Target: HTH merR-type domain-containing protein, from Lactobacillaceae; sequence: MRIQEMAAESGLTTYALRFYERKGLVTPKRDARGDRDYSPVEQSAVHRIAMYRRAGLSVEEIKAIFTGMPTTEMITLLRTTRDKTIAQRQAMDETIAYLGEKIAHEEGRLKDGGQHIPTPSEDVDNDGLADN
Starting binder, a nanobody numbered sequentially along the chain: QVQLQESGGGLVQAGGSLRLSCAASGTTFRIDDMGWYRQAPGKEREFVATINIGGNTNYADSVKGRFTISRDNAKNTVYLQMNSLKPEDTAVYYCAVEILLDEETGSYRKYWGQGTQVTVSS

Predicted complex (target, then binder):
């Protein structure tokens, strides 16, 4: 499999694939022309890298996994990563809720200024026409 | 413009050694892959060895264990130490470098040297 196909299949860029090669996480063989050829073993490694990076693992943590991290250390790492991911989801939910409240507040202001209700021109025309 | 200057080729007896050098200049971009290729008369150019900026190496099976690629990142120079040379290693040896032009698109461009002749006599 060529590097462009590997990038498309894994959702990584060719830059990212070369970066992981520089870090020693994946080492595709070169064909007679010098083009990278990802064997099934290297394809599996690339997919694992993509998943671990999405989960928030560092390159060093992935390298430790690939070089025989002890099982107890692995469980601790995966649990810690999962707990961090849960906390991030909760923080994102709070941010989404805040943005929803801000949107509703601004929509209420827009309805007051955008309705057929006559309003003093200083609300709209003085400031809006300046467009400054 | 990117310029590649190869040196170190020549005539050597079978079993002998040579060291090739290739200095890259004329770019402000970081050079990622540096490598060596060779072309024997009447044959297609073939891959010999590469080294990336992180120091990871790759070798053609025909040279593995006999050739060693290395690089000096401060000098943008790649080396090929060729030991236990055989007559079948006779070829023009080309330096090539790959430069990242755009990180977001992953656009790389490959540049070639002029070549240096290596001749191994029996």
């Amino acid at each position: 499999m060529r590097i462009q196909e590997m990038a498309a299949e894994s959702g990584l860029t060719t830059y990212a694939l070369r970066f992981y090669e520089r870090k020693g996480l994946v080492t595709p063989k070169r064909d007679a022309r010098g083009d990278r050829d990802y064997s099934p073993v290297e394809q599996s490694a690339v997919h694992r890298i993509a998943m671990y990076r999405r989960a928030g693992l560092s390159v060093e943590e992935i390298k430790a996994i690939f070089t025989g991290m002890p099982t107890t250390e692995m469980i601790t790492l995966l649990r810690t990563t999962r707990d961090k991911t849960i906390a991030q989801r909760q923080a994102m939910d709070e941010t989404i809720a805040y943005l929803g409240e801000k949107i509703a507040h601004e929509e209420g202001r827009l309805k007051d200024g955008g309705q057929h209700i006559p309003t003093p021109s200083e609300d709209v025309d003085n400031d809006g026409l300046a467009d400054n | 413009q990117v310029q590649l200057q190869e040196s170190g080729g020549g005539l050597v007896q079978a079993g002998g050694s040579l060291r090739l050098s290739c200095a890259a200049s004329g770019t402000t971009f970081r050079i990622d892959d540096m490598g060596w290729y060779r072309q024997a008369p009447g044959k297609e150019r073939e891959f010999v060895a590469t080294i990336n900026i992180g120091g990871n190496t790759n070798y053609a099976d025909s040279v593995k264990g006999r050739f060693t690629i290395s690089r000096d990142n401060a000098k943008n120079t790649v080396y090929l130490q060729m030991n236990s040379l055989k007559p079948e290693d006779t070829a023009v040896y080309y330096c090539a470098v790959e430069i990242l032009l755009d990180e977001e698109t992953g656009s790389y461009r490959k540049y070639w040297g002029q070549g240096t002749q290596v001749t191994v006599s029996s």

Every structure and every binding effect below was computed; nothing here was measured.

## Round 1: G106->L

The first mutation replaced the glycine at position 106, in the binder's CDR3 loop, with leucine. Predicted affinity was far lower, so the starting binder remained the working design. G106 had sat lightly against the target's T14 and Y15. With L106, the model no longer settled on a dependable placement of the binder, so there are no new contacts to read. A likely reason is size: glycine has no side chain, and leucine's needs room that this close approach may not offer.

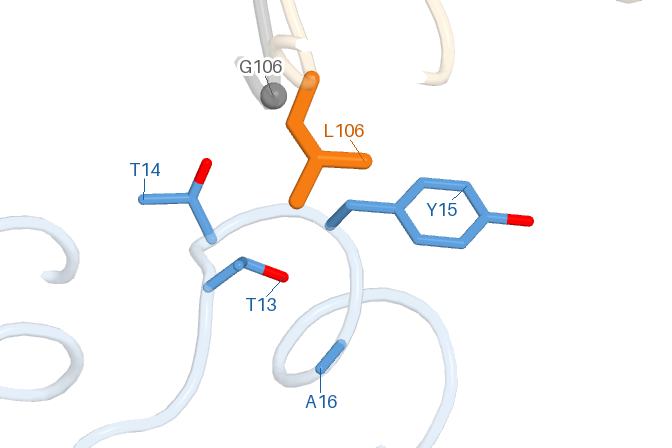
Close-up of G106->L laid onto the earlier design's pose, with the old side chain gray, the new one orange and the target's T13, T14, Y15 and A16 blue. These views use one predicted model apiece and draw its polar contacts as dashes; the text goes by what most predictions agree on, which may be fewer bonds.

## Round 2: R30->E and E103->T

Two mutations were made together, R30->E in the binder's CDR1 and E103->T in its CDR3. The pair was predicted to improve binding, and both were carried into the working design. Position 30 had no steady contact with the target before or after. At 103, the glutamate had only grazed the target's Y15, while the threonine rested against it more fully. The gain may owe something to charge, since the CDR1 change put a negative residue in place of a positive one near a target surface rich in arginine. The two effects were not separated.

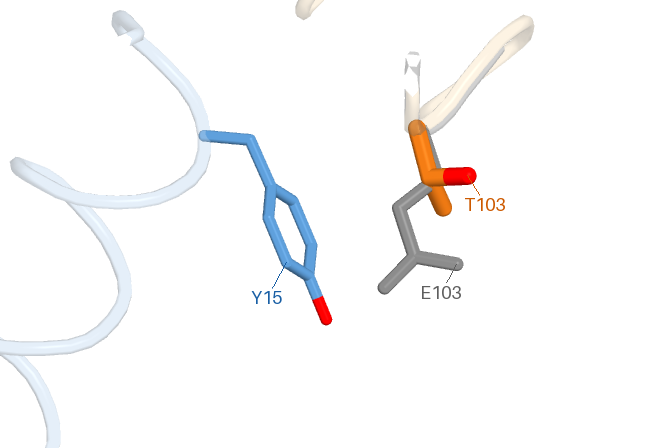
Close-up of E103->T beside the target's Y15.

## Round 3: I53->F, L100->S and Y108->L

This round combined I53->F in CDR2 with L100->S and Y108->L in CDR3. The combination was predicted to be severely damaging, and the working design was kept. F53 still lay against the target's R22, as I53 had, and L108 still lay against R18, as Y108 had. The visible loss was at position 100, where leucine had covered the target's Y15 and serine made only slight contact. Serine is small and polar, so it probably offered that aromatic ring much less. Even so, three changes came at once, and the blame cannot be assigned to one.

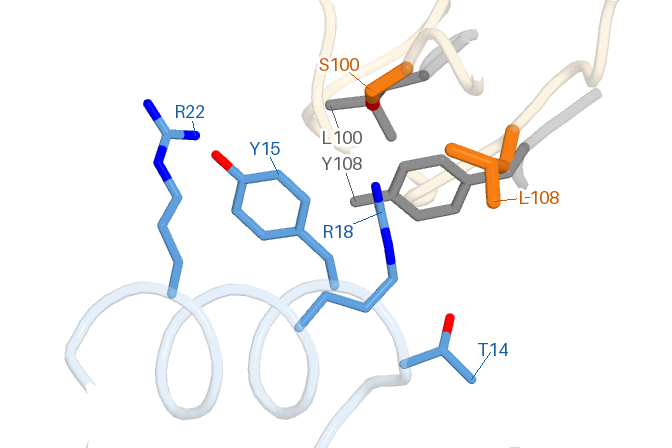
Close-up of Y108->L and L100->S with the target's T14, Y15, R18 and R22.

## Round 4: D33->N and G106->E

Here D33->N in CDR1 was paired with G106->E in CDR3. Predicted affinity was lower, and neither mutation was kept. D33 had formed salt bridges with the target's R18, R30 and R36; N33 only brushed R30 and R36. Asparagine is about the size of aspartate but carries no charge, which could account for part of the loss. At 106, the glycine's backbone hydrogen bond to T14 gave way to a hydrogen bond from E106 to T13 and contact with Y15. The side chains of N52 and N56 gained hydrogen bonds to the target's backbone at E21 and R22, but D32 lost its salt bridge with R18, and T50 and T103 lost their contacts with R30 and Y15. The new bonds did not make up the difference, and the two mutations' shares remain unknown.

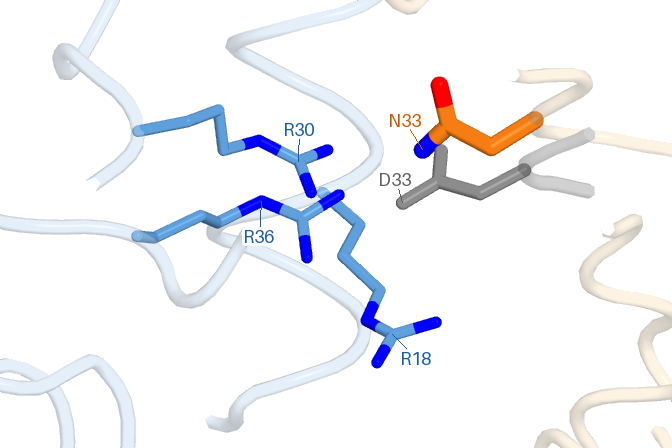
Close-up of D33->N with the target's R18, R30 and R36.

## Round 5: N56->W

A single mutation in CDR2, N56->W, exchanged a small polar side chain for a large aromatic one. It was predicted to be tolerated, with affinity essentially unchanged, and the working design stayed as it was. N56 had made slight contact with the target's E21, R22, K23 and G24. W56 spread over R22, K23 and G24 and formed a hydrogen bond to the backbone of R22. The contacts alone don't explain why this broader coverage brought no predicted gain.

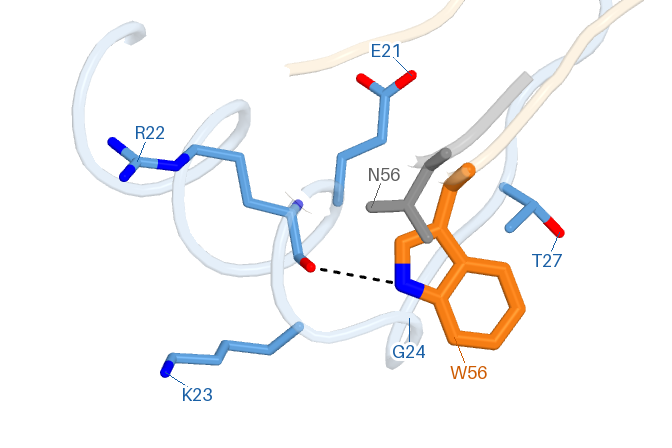
Close-up of N56->W with the target's E21, R22, K23, G24 and T27.

## Round 6: L100->Y

In CDR3, L100->Y put an aromatic ring bearing a hydroxyl group where leucine had been. The mutation was predicted to impair binding, and L100 was retained. Leucine had rested on the target's Y15. Tyrosine kept that contact, added one with R18 and formed a hydrogen bond to R18 as well. On paper this is a richer set of contacts, so the list does not explain the loss. It is a useful reminder that more contacts need not mean higher predicted affinity.

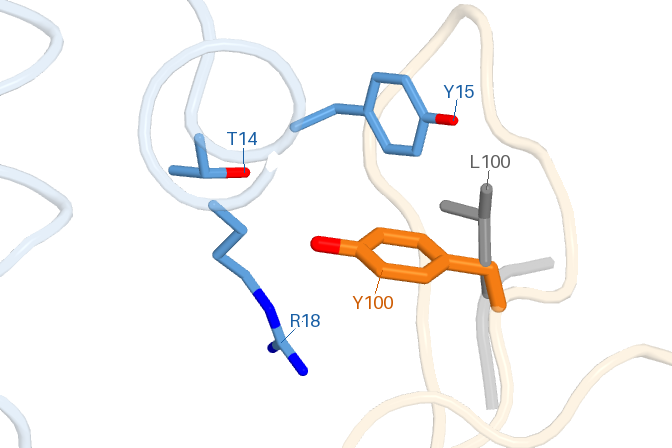
Close-up of L100->Y with the target's T14, Y15 and R18.

## Round 7: D32->Q and D33->W

Both neighboring aspartates of CDR1 were replaced, D32->Q and D33->W. The double mutation was predicted to destabilize the complex strongly, and the working design was unchanged. D32 had held salt bridges with the target's R18 and R22, and D33 with R18, R30 and R36. Afterwards, the model could not place the binder reliably. Two negative charges had been removed opposite a cluster of arginines, which plausibly cost much of the attraction. This round alone could not say which aspartate mattered more.

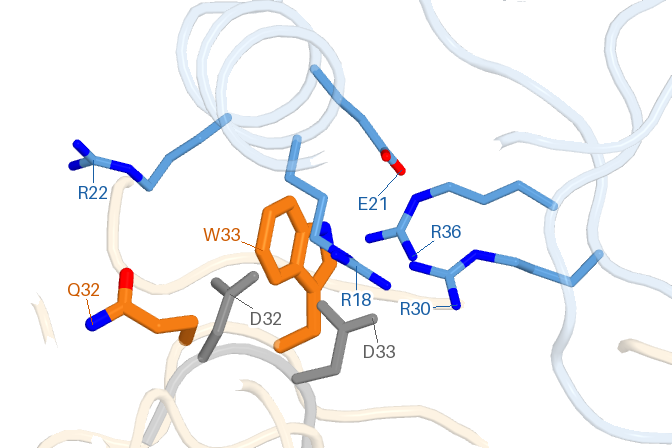
Close-up of D33->W and D32->Q with the target's R18, E21, R22, R30 and R36.

## Round 8: D33->W

This time D33->W was made alone, with D32 left in place. Predicted affinity was again far lower, and D33 stayed in the working design. The salt bridges from D33 to the target's R18, R30 and R36 had no dependable replacement, because the predicted pose was once more unreliable. Tryptophan is uncharged and much bulkier than aspartate, so lost charge and added size could both have contributed. The result shows that this mutation was enough by itself for a large predicted loss; what D32->Q added in the previous round remains open.

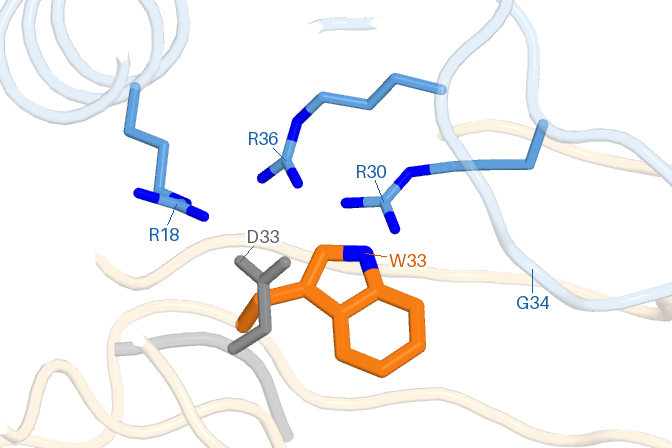
Close-up of D33->W with the target's R18, R30, G34 and R36.

## Round 9: I53->V

I53->V trimmed a greasy side chain in CDR2 only slightly. The predicted effect was neutral, and I53 was kept. Both isoleucine and valine lay against the target's R22. Elsewhere, T103 lost its contact with Y15, without any clear predicted cost. The near-identical outcome fits the close similarity of the two side chains, which differ little in size and are both nonpolar.

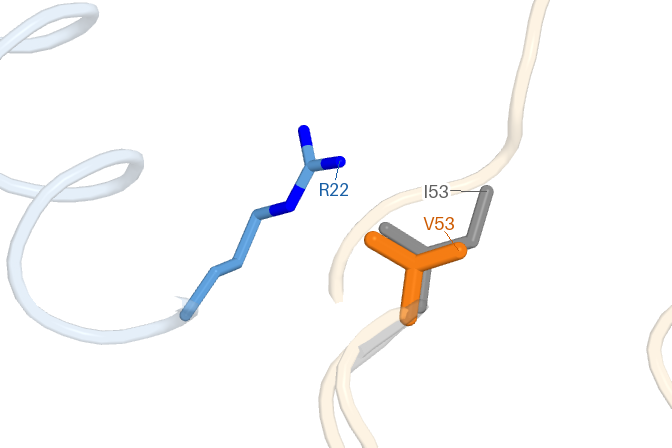
Close-up of I53->V beside the target's R22.

## Round 10: T50->R

In CDR2, T50->R swapped a small, neutral residue for a long, positively charged one. It was predicted to be highly damaging, and the working design was not altered. T50 had rested against the target's R30. With R50, no trustworthy pose emerged. The likeliest problem is like charge, since the mutation set an arginine where the binder had faced an arginine of the target; the added length may also have been hard to fit.

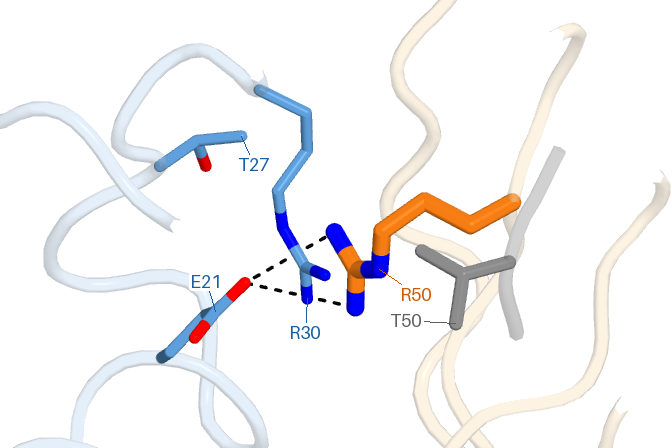
Close-up of T50->R with the target's E21, T27 and R30.

## Round 11: G106->Y and Y108->E

Two CDR3 mutations were paired, G106->Y and Y108->E. Together they were predicted to impair binding severely, so both were dropped. The contacts looked respectable: Y106 covered the target's T14 and Y15 and formed a hydrogen bond to R18, while E108 formed a salt bridge with R18 where Y108 had simply lain against it. N56 also gained a hydrogen bond to the backbone of E21. What disappeared was the backbone hydrogen bond from G106 to T14. That loss seems too small to explain so large a drop, and the two mutations were not tested apart.

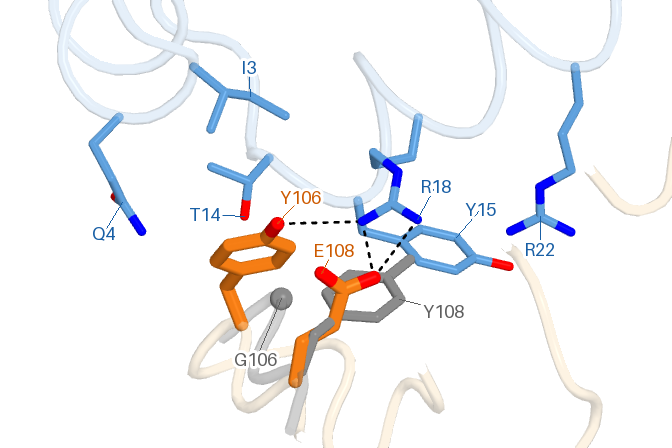
Close-up of G106->Y and Y108->E with the target's I3, Q4, T14, Y15, R18 and R22.

## Round 12: I53->A

I53->A cut the CDR2 side chain back to a single methyl group. The mutation was predicted to be advantageous, and A53 entered the working design. Isoleucine had lain against the target's R22, whereas alanine made only faint contact with it. The improvement therefore came despite a smaller contact. Perhaps a bulky greasy group was of little use beside the charged arginine, although the milder trim to valine had made no clear difference.

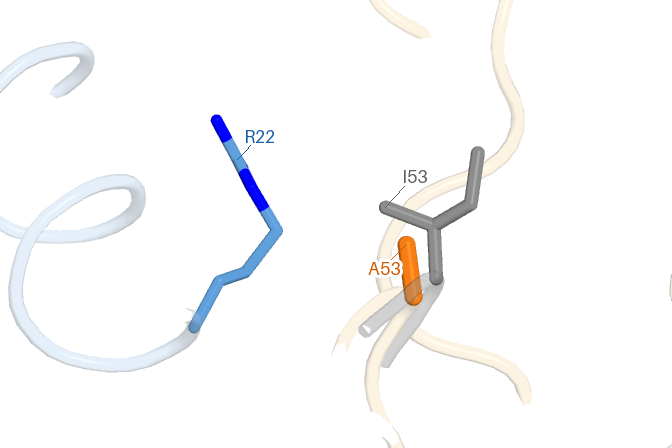
Close-up of I53->A beside the target's R22.

## Round 13: F29->R, N56->W and N58->W

Three mutations were combined on the A53 background: F29->R in CDR1, and N56->W and N58->W in CDR2. The set was predicted to stabilize the complex, and all three were carried forward. Position 29 had no steady target contact before or after. W56 covered the target's R22, G24 and T27 and kept a hydrogen bond to the backbone of R22. N58 had touched only R30; W58 reached E21, T27 and R30 and formed a hydrogen bond to the backbone of P28. The broad aromatic surfaces probably helped by covering more of the target.

There were trade-offs. E30 gained a hydrogen bond to Y15, and the binder's K64 no longer sat near the like-charged K29. But D33 lost its salt bridge with R18, and both D32 and D33 came close to the like-charged E21. N56->W alone had been neutral earlier, on a different background, so the gain cannot be credited to any one member of the set.

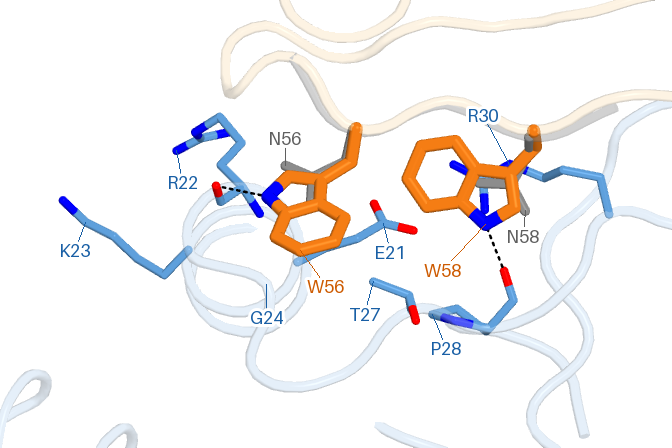
Close-up of N58->W and N56->W with the target's E21, R22, K23, G24, T27, P28 and R30.

## Round 14: G54->R and T103->N

G54->R in CDR2 was combined with T103->N in CDR3. The pair was predicted to be strongly destabilizing, and the working design stood. G54 had made slight contact with the target's R22, and R54 lay more fully against it, bringing two positive charges together, a plausible source of repulsion. T103 had rested on Y15, but N103 had no steady contact. D33 regained a salt bridge with R18 and D32 moved away from E21, yet E30 lost its hydrogen bond to Y15 and N52 its contact with R22. The two mutations' effects could not be told apart.

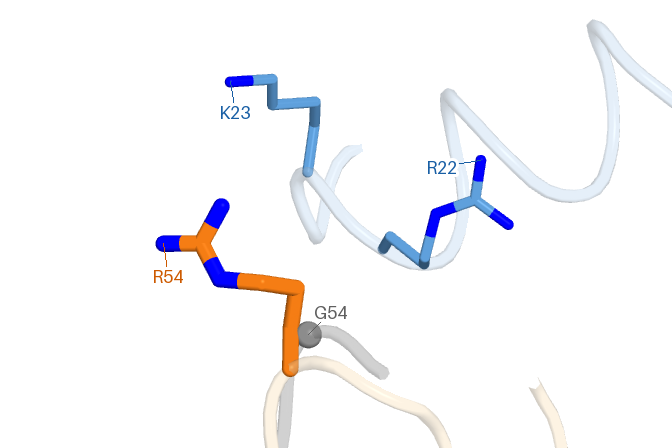
Close-up of G54->R with the target's R22 and K23.

## Round 15: D32->S and D33->S

The CDR1 aspartates were both changed to serine, D32->S and D33->S. Predicted affinity fell steeply, and both aspartates were kept. D32 had formed salt bridges with the target's R18 and R22, and D33 with R30 and R36, though each also sat near the like-charged E21. The serine version gave no pose worth interpreting. Serine is small as well as neutral, so bulk is an unlikely culprit here; loss of negative charge is the simpler inference.

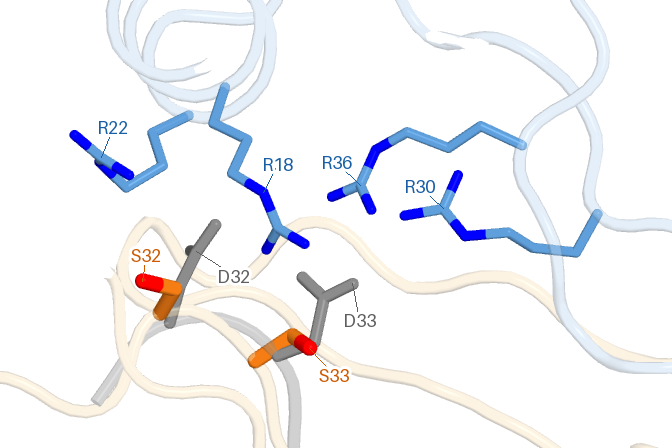
Close-up of D32->S and D33->S laid onto the earlier design's pose, with the target's R18, R22, R30 and R36.

## The final design

The best design was the one reached in round 13, carrying F29->R, R30->E, I53->A, N56->W, N58->W and E103->T. Its predicted affinity was far higher than that of the starting binder, and its predicted interface was confident.

Final binder sequence: QVQLQESGGGLVQAGGSLRLSCAASGTTREIDDMGWYRQAPGKEREFVATINAGGWTWYADSVKGRFTISRDNAKNTVYLQMNSLKPEDTAVYYCAVEILLDTETGSYRKYWGQGTQVTVSS

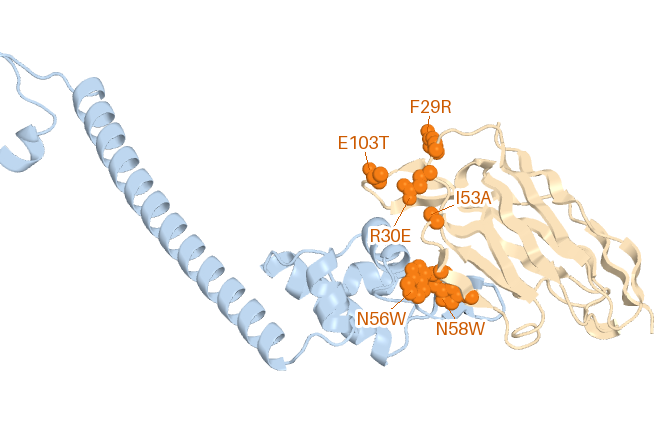
The whole final complex, with the target pale blue, the binder pale orange and the side chains that differ from the start shown as orange spheres.

## What this target wants from a binder

The predictions favored negative charge in CDR1, facing the target's arginines. D33 had the clearest support: tryptophan there was strongly damaging on its own, and the asparagine and serine versions also lost, though in company. D32 formed salt bridges with R18 and R22, but was never changed alone. E30 ended with a salt bridge to R22 and a hydrogen bond to Y15; its arrival was favorable only as part of a pair. E98, never varied, kept a salt bridge with R18.

In CDR2, the predictions favored a small residue at 53, where alanine did better than isoleucine and valine did not. Tryptophans at 56 and 58 were favored as part of a set, covering the stretch from E21 to R30. Added arginine looked risky: it was severely damaging at 50, and at 54 it was part of a losing pair.

In CDR3, leucine at 100 was favored against Y15, since tyrosine lost alone and serine lost in company. Glycine at 106 was best left without a side chain: leucine failed alone, and glutamate and tyrosine failed in pairs. Threonine at 103 and tyrosine at 108 appeared in the best design, but their alternatives were tested only alongside other mutations, so that preference is tentative.